Design review of a minibinder against a DUF5343 domain protein

The starting design is an 89-residue helical minibinder that rests its second and third helices, and the loop between them, on a DUF5343 domain-containing protein from Candidatus Faecousia sp. All structures and binding effects described here come from computation, not experiment.

Starting binder: MTKEEKRKKYKKRALKYHKKYSKAVRKFVKENPNLSEKDKRVLEAFEEFYEEHIVPAMVDLLMDNGGENVDDDNYFFFNLFVLVEVLKR

Target: MAEDKNKASYPMIPESNWWSMRNQFSKTLPSTVSVNYLKTLLALATDQAARNILSPLKSLGILDDDGHPTDLANLWRTDSTYGKACETMLNAIYPPELLGNL

On binder helix 2, F46 and F49 lie against a hydrophobic patch around target Y94 and L98. On helix 3, F78, F81, V82 and V86 cover a surface that includes target W18, W19, C86 and L90. The connecting loop reaches the polar target residues T46, Q48 and N52. All replacements are in the binder, and each variant is built on and compared with the best design so far.

N69F/Y75F improves predicted binding and is carried forward. In the loop, N69 gives up hydrogen bonds to target T46 and N52, and the new ring lies against target P14 and N52, while binder E68 takes over the bond to T46. Residue 75, on helix 3, moves from target M12 to P14. Aromatic rings pack well against proline, which may explain the gain, though neither replacement can be credited alone.

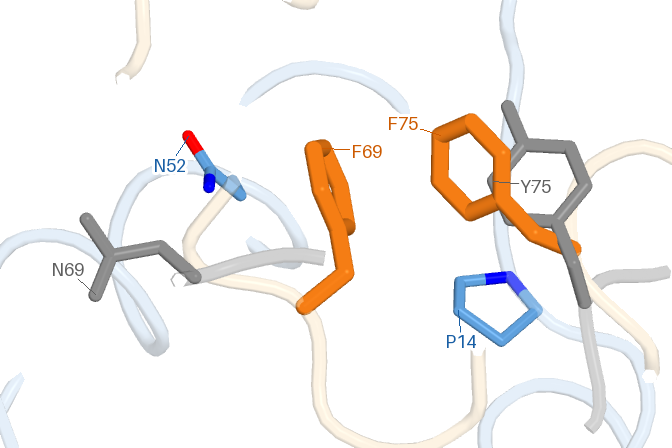
N69F/Y75F near target P14 and N52, with old side chains in gray, new ones in orange and target residues in blue. These views use one predicted model apiece and draw its polar contacts as dashes; a bond that most other predictions lack is treated as absent in the text.

With V42N/F46Y/L61A, predicted affinity falls sharply. The model no longer places the binder reliably. These helix 2 replacements add polarity beside target L98 and L99 and shorten the leucine that touched target M12, so any of them could be responsible.

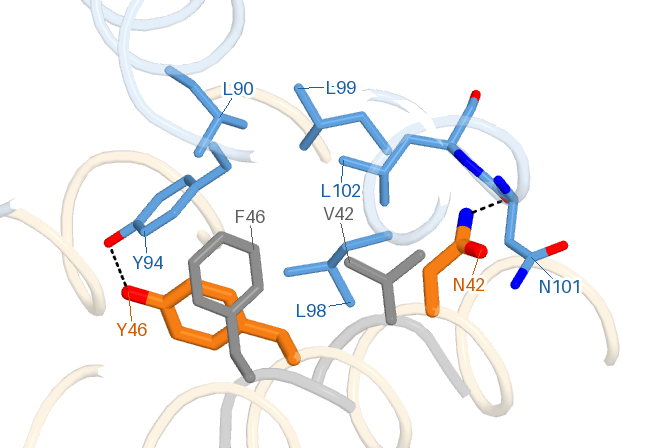
F46Y and V42N with target L90, Y94, L98, L99, N101 and L102.

N79P ranks higher and becomes the best design so far. The helix 3 proline touches target Y94, as the asparagine did, while binder F46 gains target L90, F78 gains P11 and K38 gains L102. A rigid, nonpolar residue may seat the helix more snugly on this hydrophobic surface.

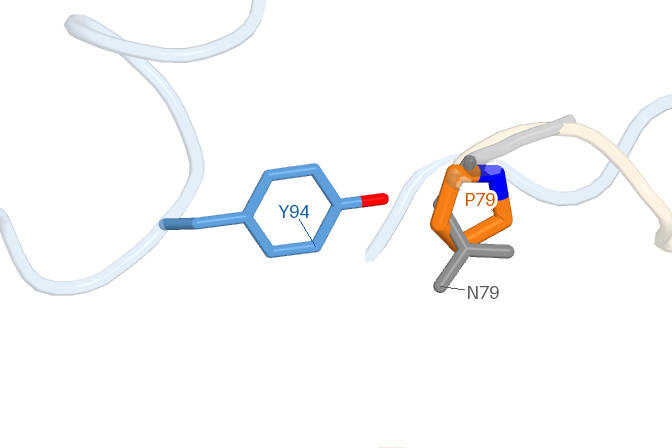
N79P beside target Y94.

F46M/V86T is a poorer predicted binder. Methionine keeps target Y94 and L98 but loses L90 and L99, and threonine only grazes a site where valine packed against target C86, E87 and L90. Both changes thin the hydrophobic cover on target L90, a plausible cause.

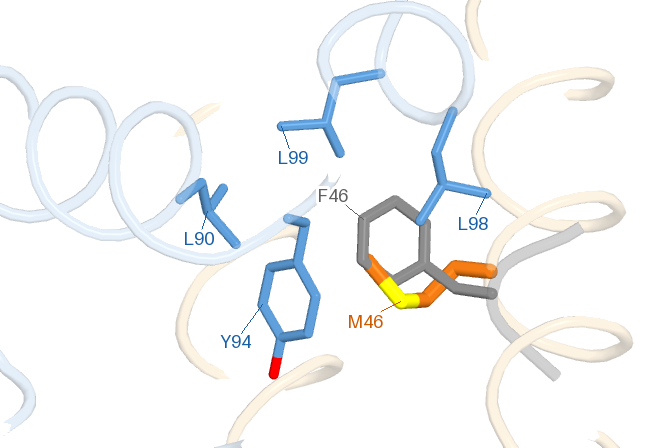
F46M among target L90, Y94, L98 and L99.

F46N alone has a large negative predicted effect. No dependable binding arrangement remains. The phenylalanine spanned target L90, Y94, L98 and L99, and a small amide presumably can neither fill that space nor satisfy its polar groups there.

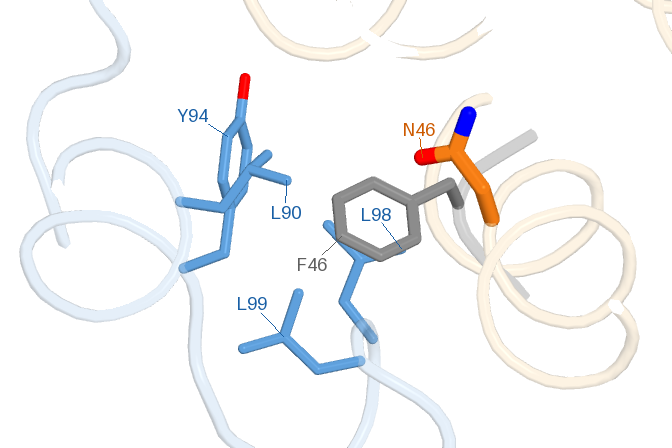
F46N with target L90, Y94, L98 and L99.

Predicted affinity rises with V82L, which is kept. In the middle of helix 3, leucine retains target C86 and L90 and trades W18 for M89. Binder F78 and P79 shift from target Y94 to M12, and binder F81 gains target W19. The longer side chain seems to fill this hollow better, and leucine also favors a helix more than valine does.

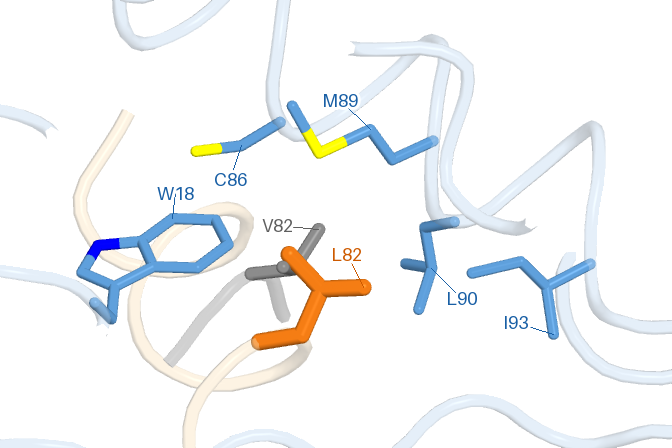
V82L among target W18, C86, M89, L90 and I93.

M58Y/N74G/E85G ranks lower. Residue 58 still packs on target M12, and residue 74 had no lasting contact to lose. The clearest change is at binder E85, whose packing on target W19, Y82 and C86 and hydrogen bond to Y82 largely vanish. Glycine may also loosen helix 3, although the replacements are not separated.

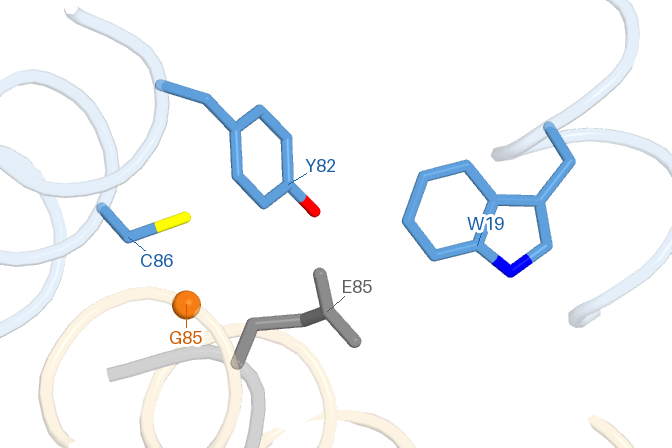
E85G beside target W19, Y82 and C86.

Y17L/D71E reduces predicted binding. Neither position, one in helix 1 and one in the loop, holds a stable contact with the target before or after. The contacts do not explain this result.

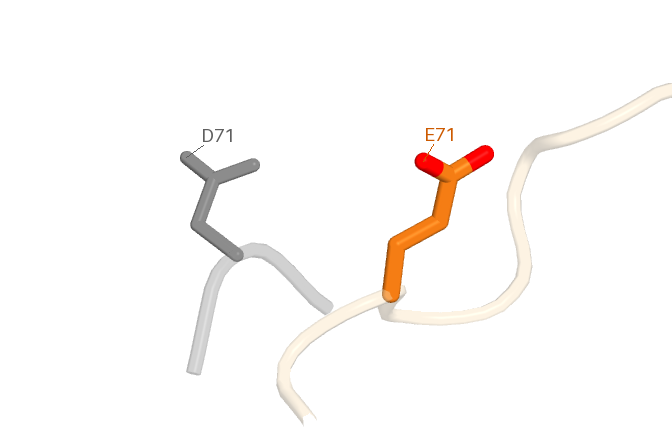
D71E, with no target residue near enough to be drawn.

F75K/E85K is a much poorer predicted binder. K75 loses the ring's packing on target M12 and P14. K85 still lies along target Y82 and C86, but without the hydrogen bond or the contact with W19. A charged chain probably substitutes badly for the ring, and the charge reversal at 85 may add to the cost.

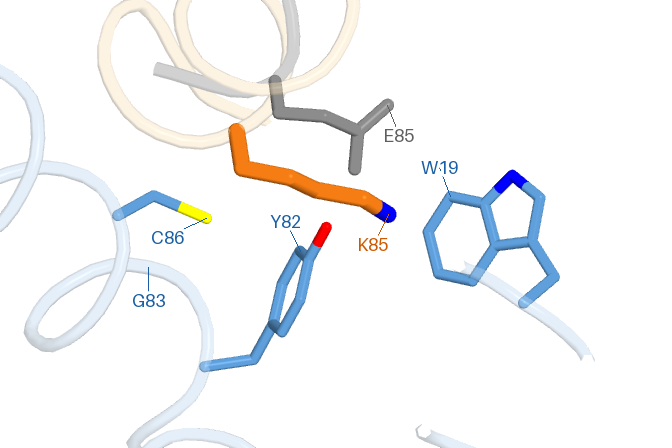
E85K near target W19, Y82, G83 and C86.

For K38E/F75Y/F77L the predicted effect is positive, and it becomes the best design so far. On helix 2, K38 only brushed target L102, whereas E38 hydrogen-bonds to the backbone of target N101. The restored Y75 covers target M12 and P14 just as phenylalanine did, and residue 77 stays off the interface. The new bond is a possible explanation, but it is not isolated.

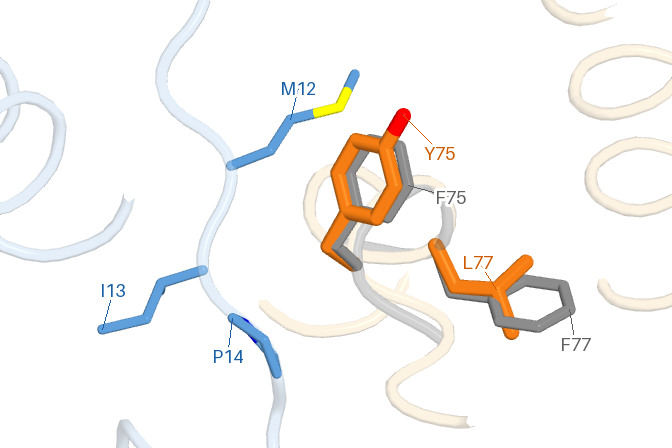
F75Y and F77L near target M12, I13 and P14.

A57S/N74G/Y75F leaves predicted binding essentially unchanged and is not adopted. S57 keeps the contact with target Y10, G74 has no steady partner, and F75 still covers target M12 and P14. The tyrosine hydroxyl appears dispensable.

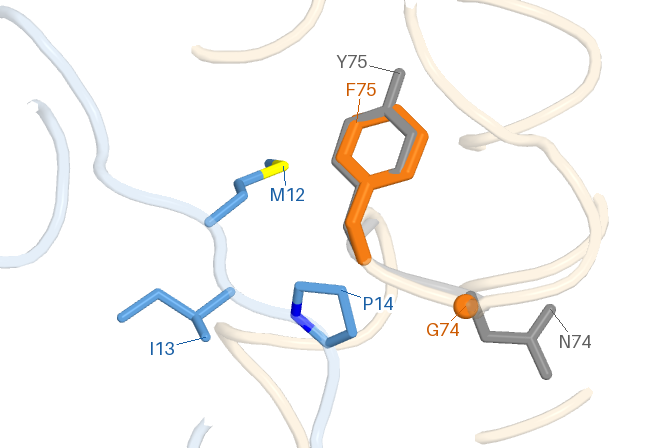
Y75F and N74G near target M12, I13 and P14.

N74G by itself also ranks about level, so the asparagine stays. Neither residue at this loop position engages the target consistently. This suggests that the earlier loss with M58Y/N74G/E85G came from the other replacements.

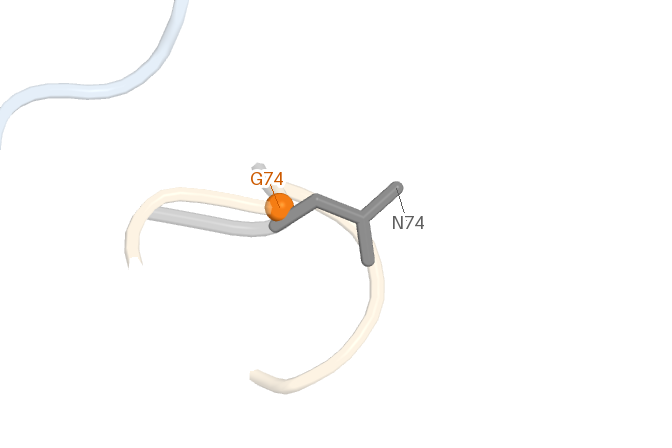
N74G, with no target residue within drawing range.

Predicted affinity falls with V86I. Valine packs against target C86, L90 and L102, whereas isoleucine meets E87 and L90. Binder F81 also loses target W19, and binder E85 loses its hydrogen bond to target Y82, despite new contacts at binder V42 and N74. The extra carbon probably nudges the end of helix 3 out of place.

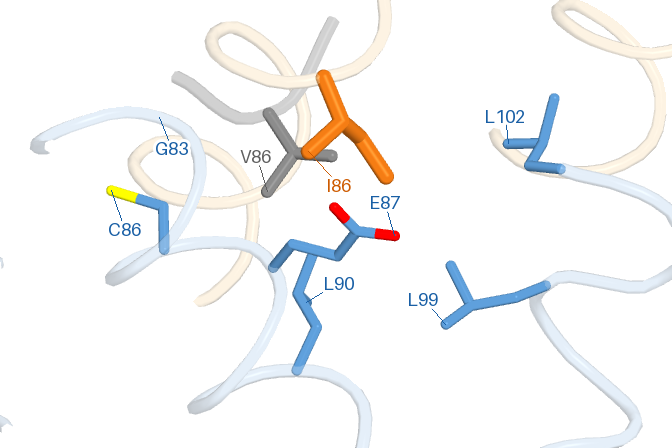
V86I among target G83, C86, E87, L90, L99 and L102.

A57S alone makes no real difference to predicted binding and is left out. Both small side chains rest on target Y10, so this helix 2 position seems to tolerate a hydroxyl without profiting from it.

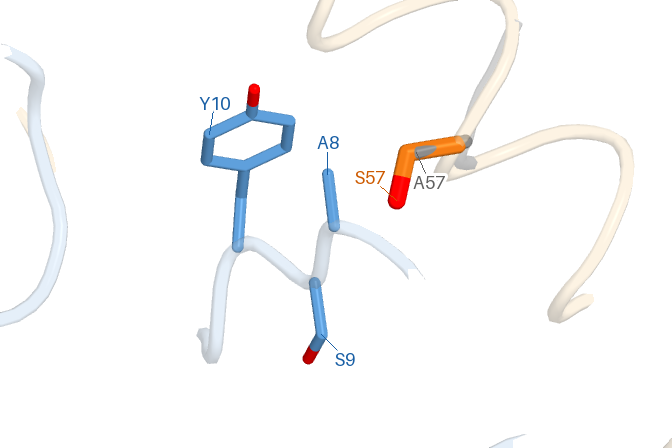
A57S beside target A8, S9 and Y10.

E68L/L87M ranks about the same and is not kept. The loop loses its hydrogen bond to target T46 and most of its hold on Q48, while M87 on helix 3 settles against target L102. Either the changes offset each other or both matter little.

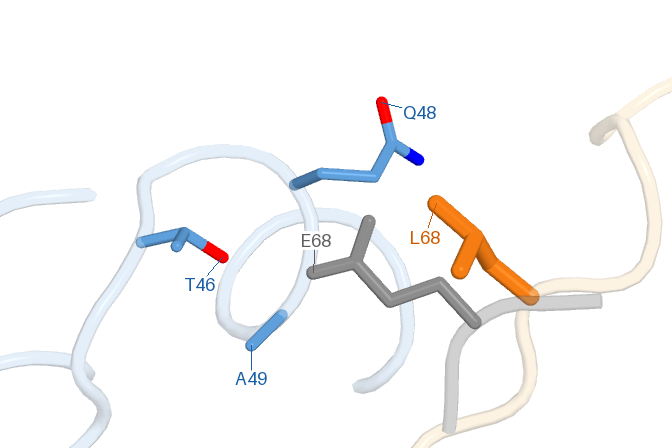
E68L near target T46, Q48 and A49.

Predicted binding is also roughly unchanged by E38D/D39V/N65T, which is set aside. The shorter D38 loses the bond to target N101, T65 loses the bond to target N52, and residue 39 still only skims target L102. These peripheral hydrogen bonds seem to be worth little, which casts doubt on E38 as the source of the earlier gain.

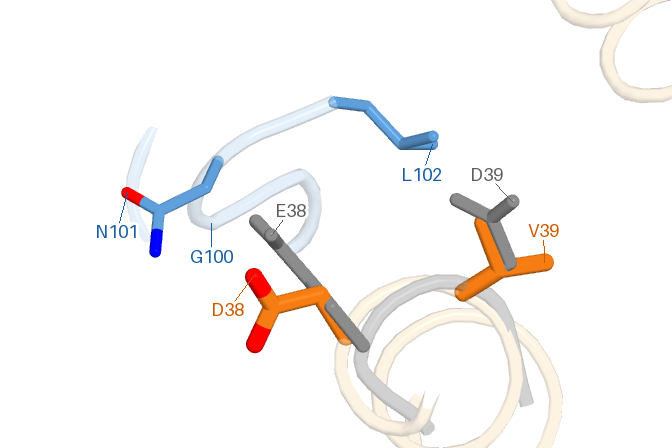
E38D and D39V near target G100, N101 and L102.

F76I/L82R ranks far lower. The binder shifts on the target, with R82 leaving target C86, M89 and L90 to form a salt bridge with E15. I76 gains a backbone hydrogen bond to target I13, but binder F78 loses target P11 and M12. The likeliest reading is that the hydrophobic hollow rejects a charge, and the new polar bonds do not compensate.

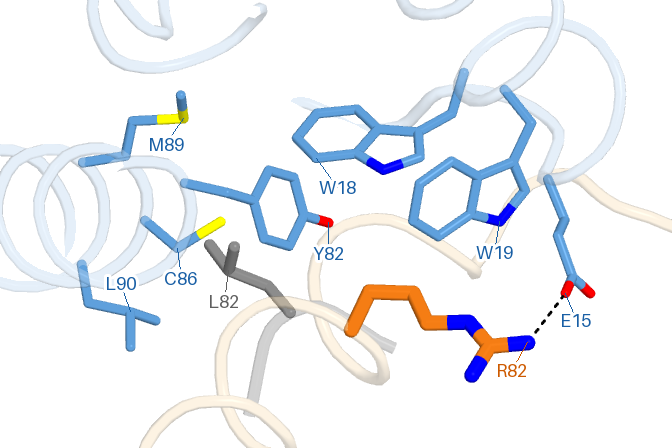
L82R with target E15, W18, W19, Y82, C86, M89 and L90.

F81N has little predicted effect and is not carried forward. The ring's packing on target E15, W18 and W19 disappears, while binder Y17 and L61 replace Y50 and F78 against target M12. That rearrangement may compensate, or this part of helix 3 may contribute less than its contacts suggest.

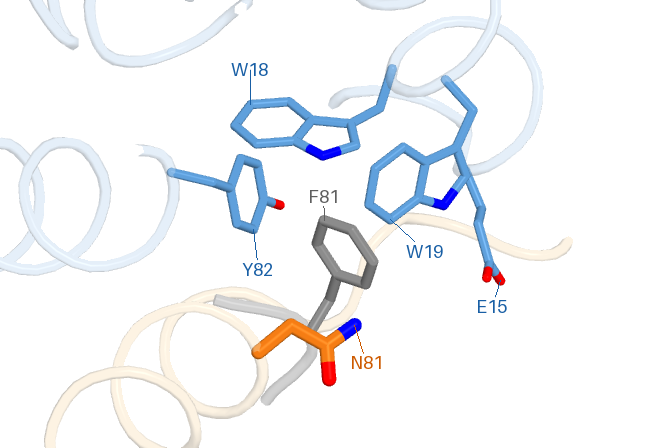
F81N near target E15, W18, W19 and Y82.

F49Y/E68D is about equal as a predicted binder, and the best design so far stands. Y49 keeps the packing on target Y10, Y94, P95 and L98 and adds a hydrogen bond to Y10, while the shorter D68 loses target T46 and Q48. A hydroxyl appears to fit here, perhaps because it finds a partner.

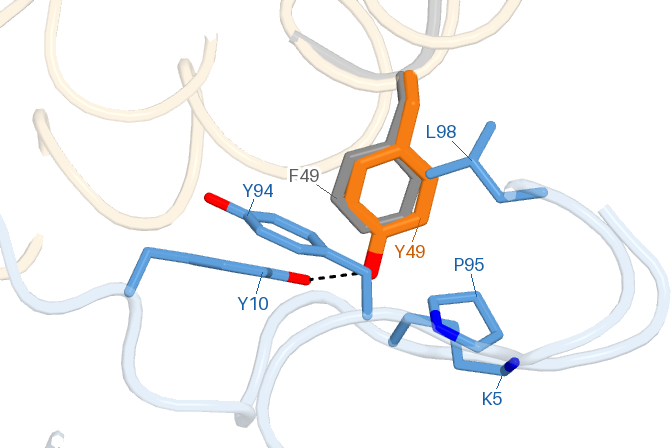
F49Y among target K5, Y10, Y94, P95 and L98.

The best design overall carries K38E/N69F/F77L/N79P/V82L, with residue 75 back at its original tyrosine. It ranks far above the start in predicted binding, and its interface is modelled with confidence.

Final binder: MTKEEKRKKYKKRALKYHKKYSKAVRKFVKENPNLSEEDKRVLEAFEEFYEEHIVPAMVDLLMDNGGEFVDDDNYFLFPLFLLVEVLKR

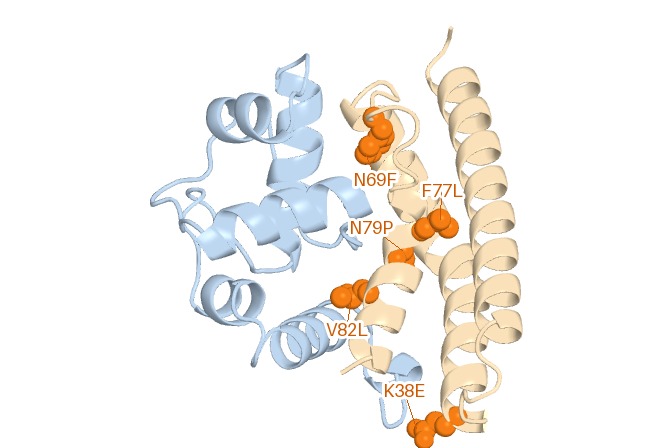
The final complex, with the target in pale blue, the binder in pale orange and side chains that differ from the start as orange spheres.

The predictions favor a binder that covers this target's hydrophobic surface with closely fitted side chains. The clearest requirement is binder F46 against target Y94, L98 and L99, since every variant that replaces it ranks lower. On helix 3, the predictions favor proline at 79, leucine at 82 against target C86, M89 and L90, and valine at 86, where even isoleucine fits less well. Phenylalanine or tyrosine serves at binder 49 and 75. Binder F69 and E85 are worth keeping, though the evidence for them comes only from combined replacements, and F78 packs broadly but is never varied.

The changes to avoid are small or polar residues at binder 46, extra bulk at 86 and, less certainly, positive charge at 75, 82 or 85. Binder 57, 74 and 81 tolerate the replacements tried, and hydrogen bonds to target T46, N52 and N101 appear expendable. In these predictions, such bonds at the rim matter less than the fit of the hydrophobic center.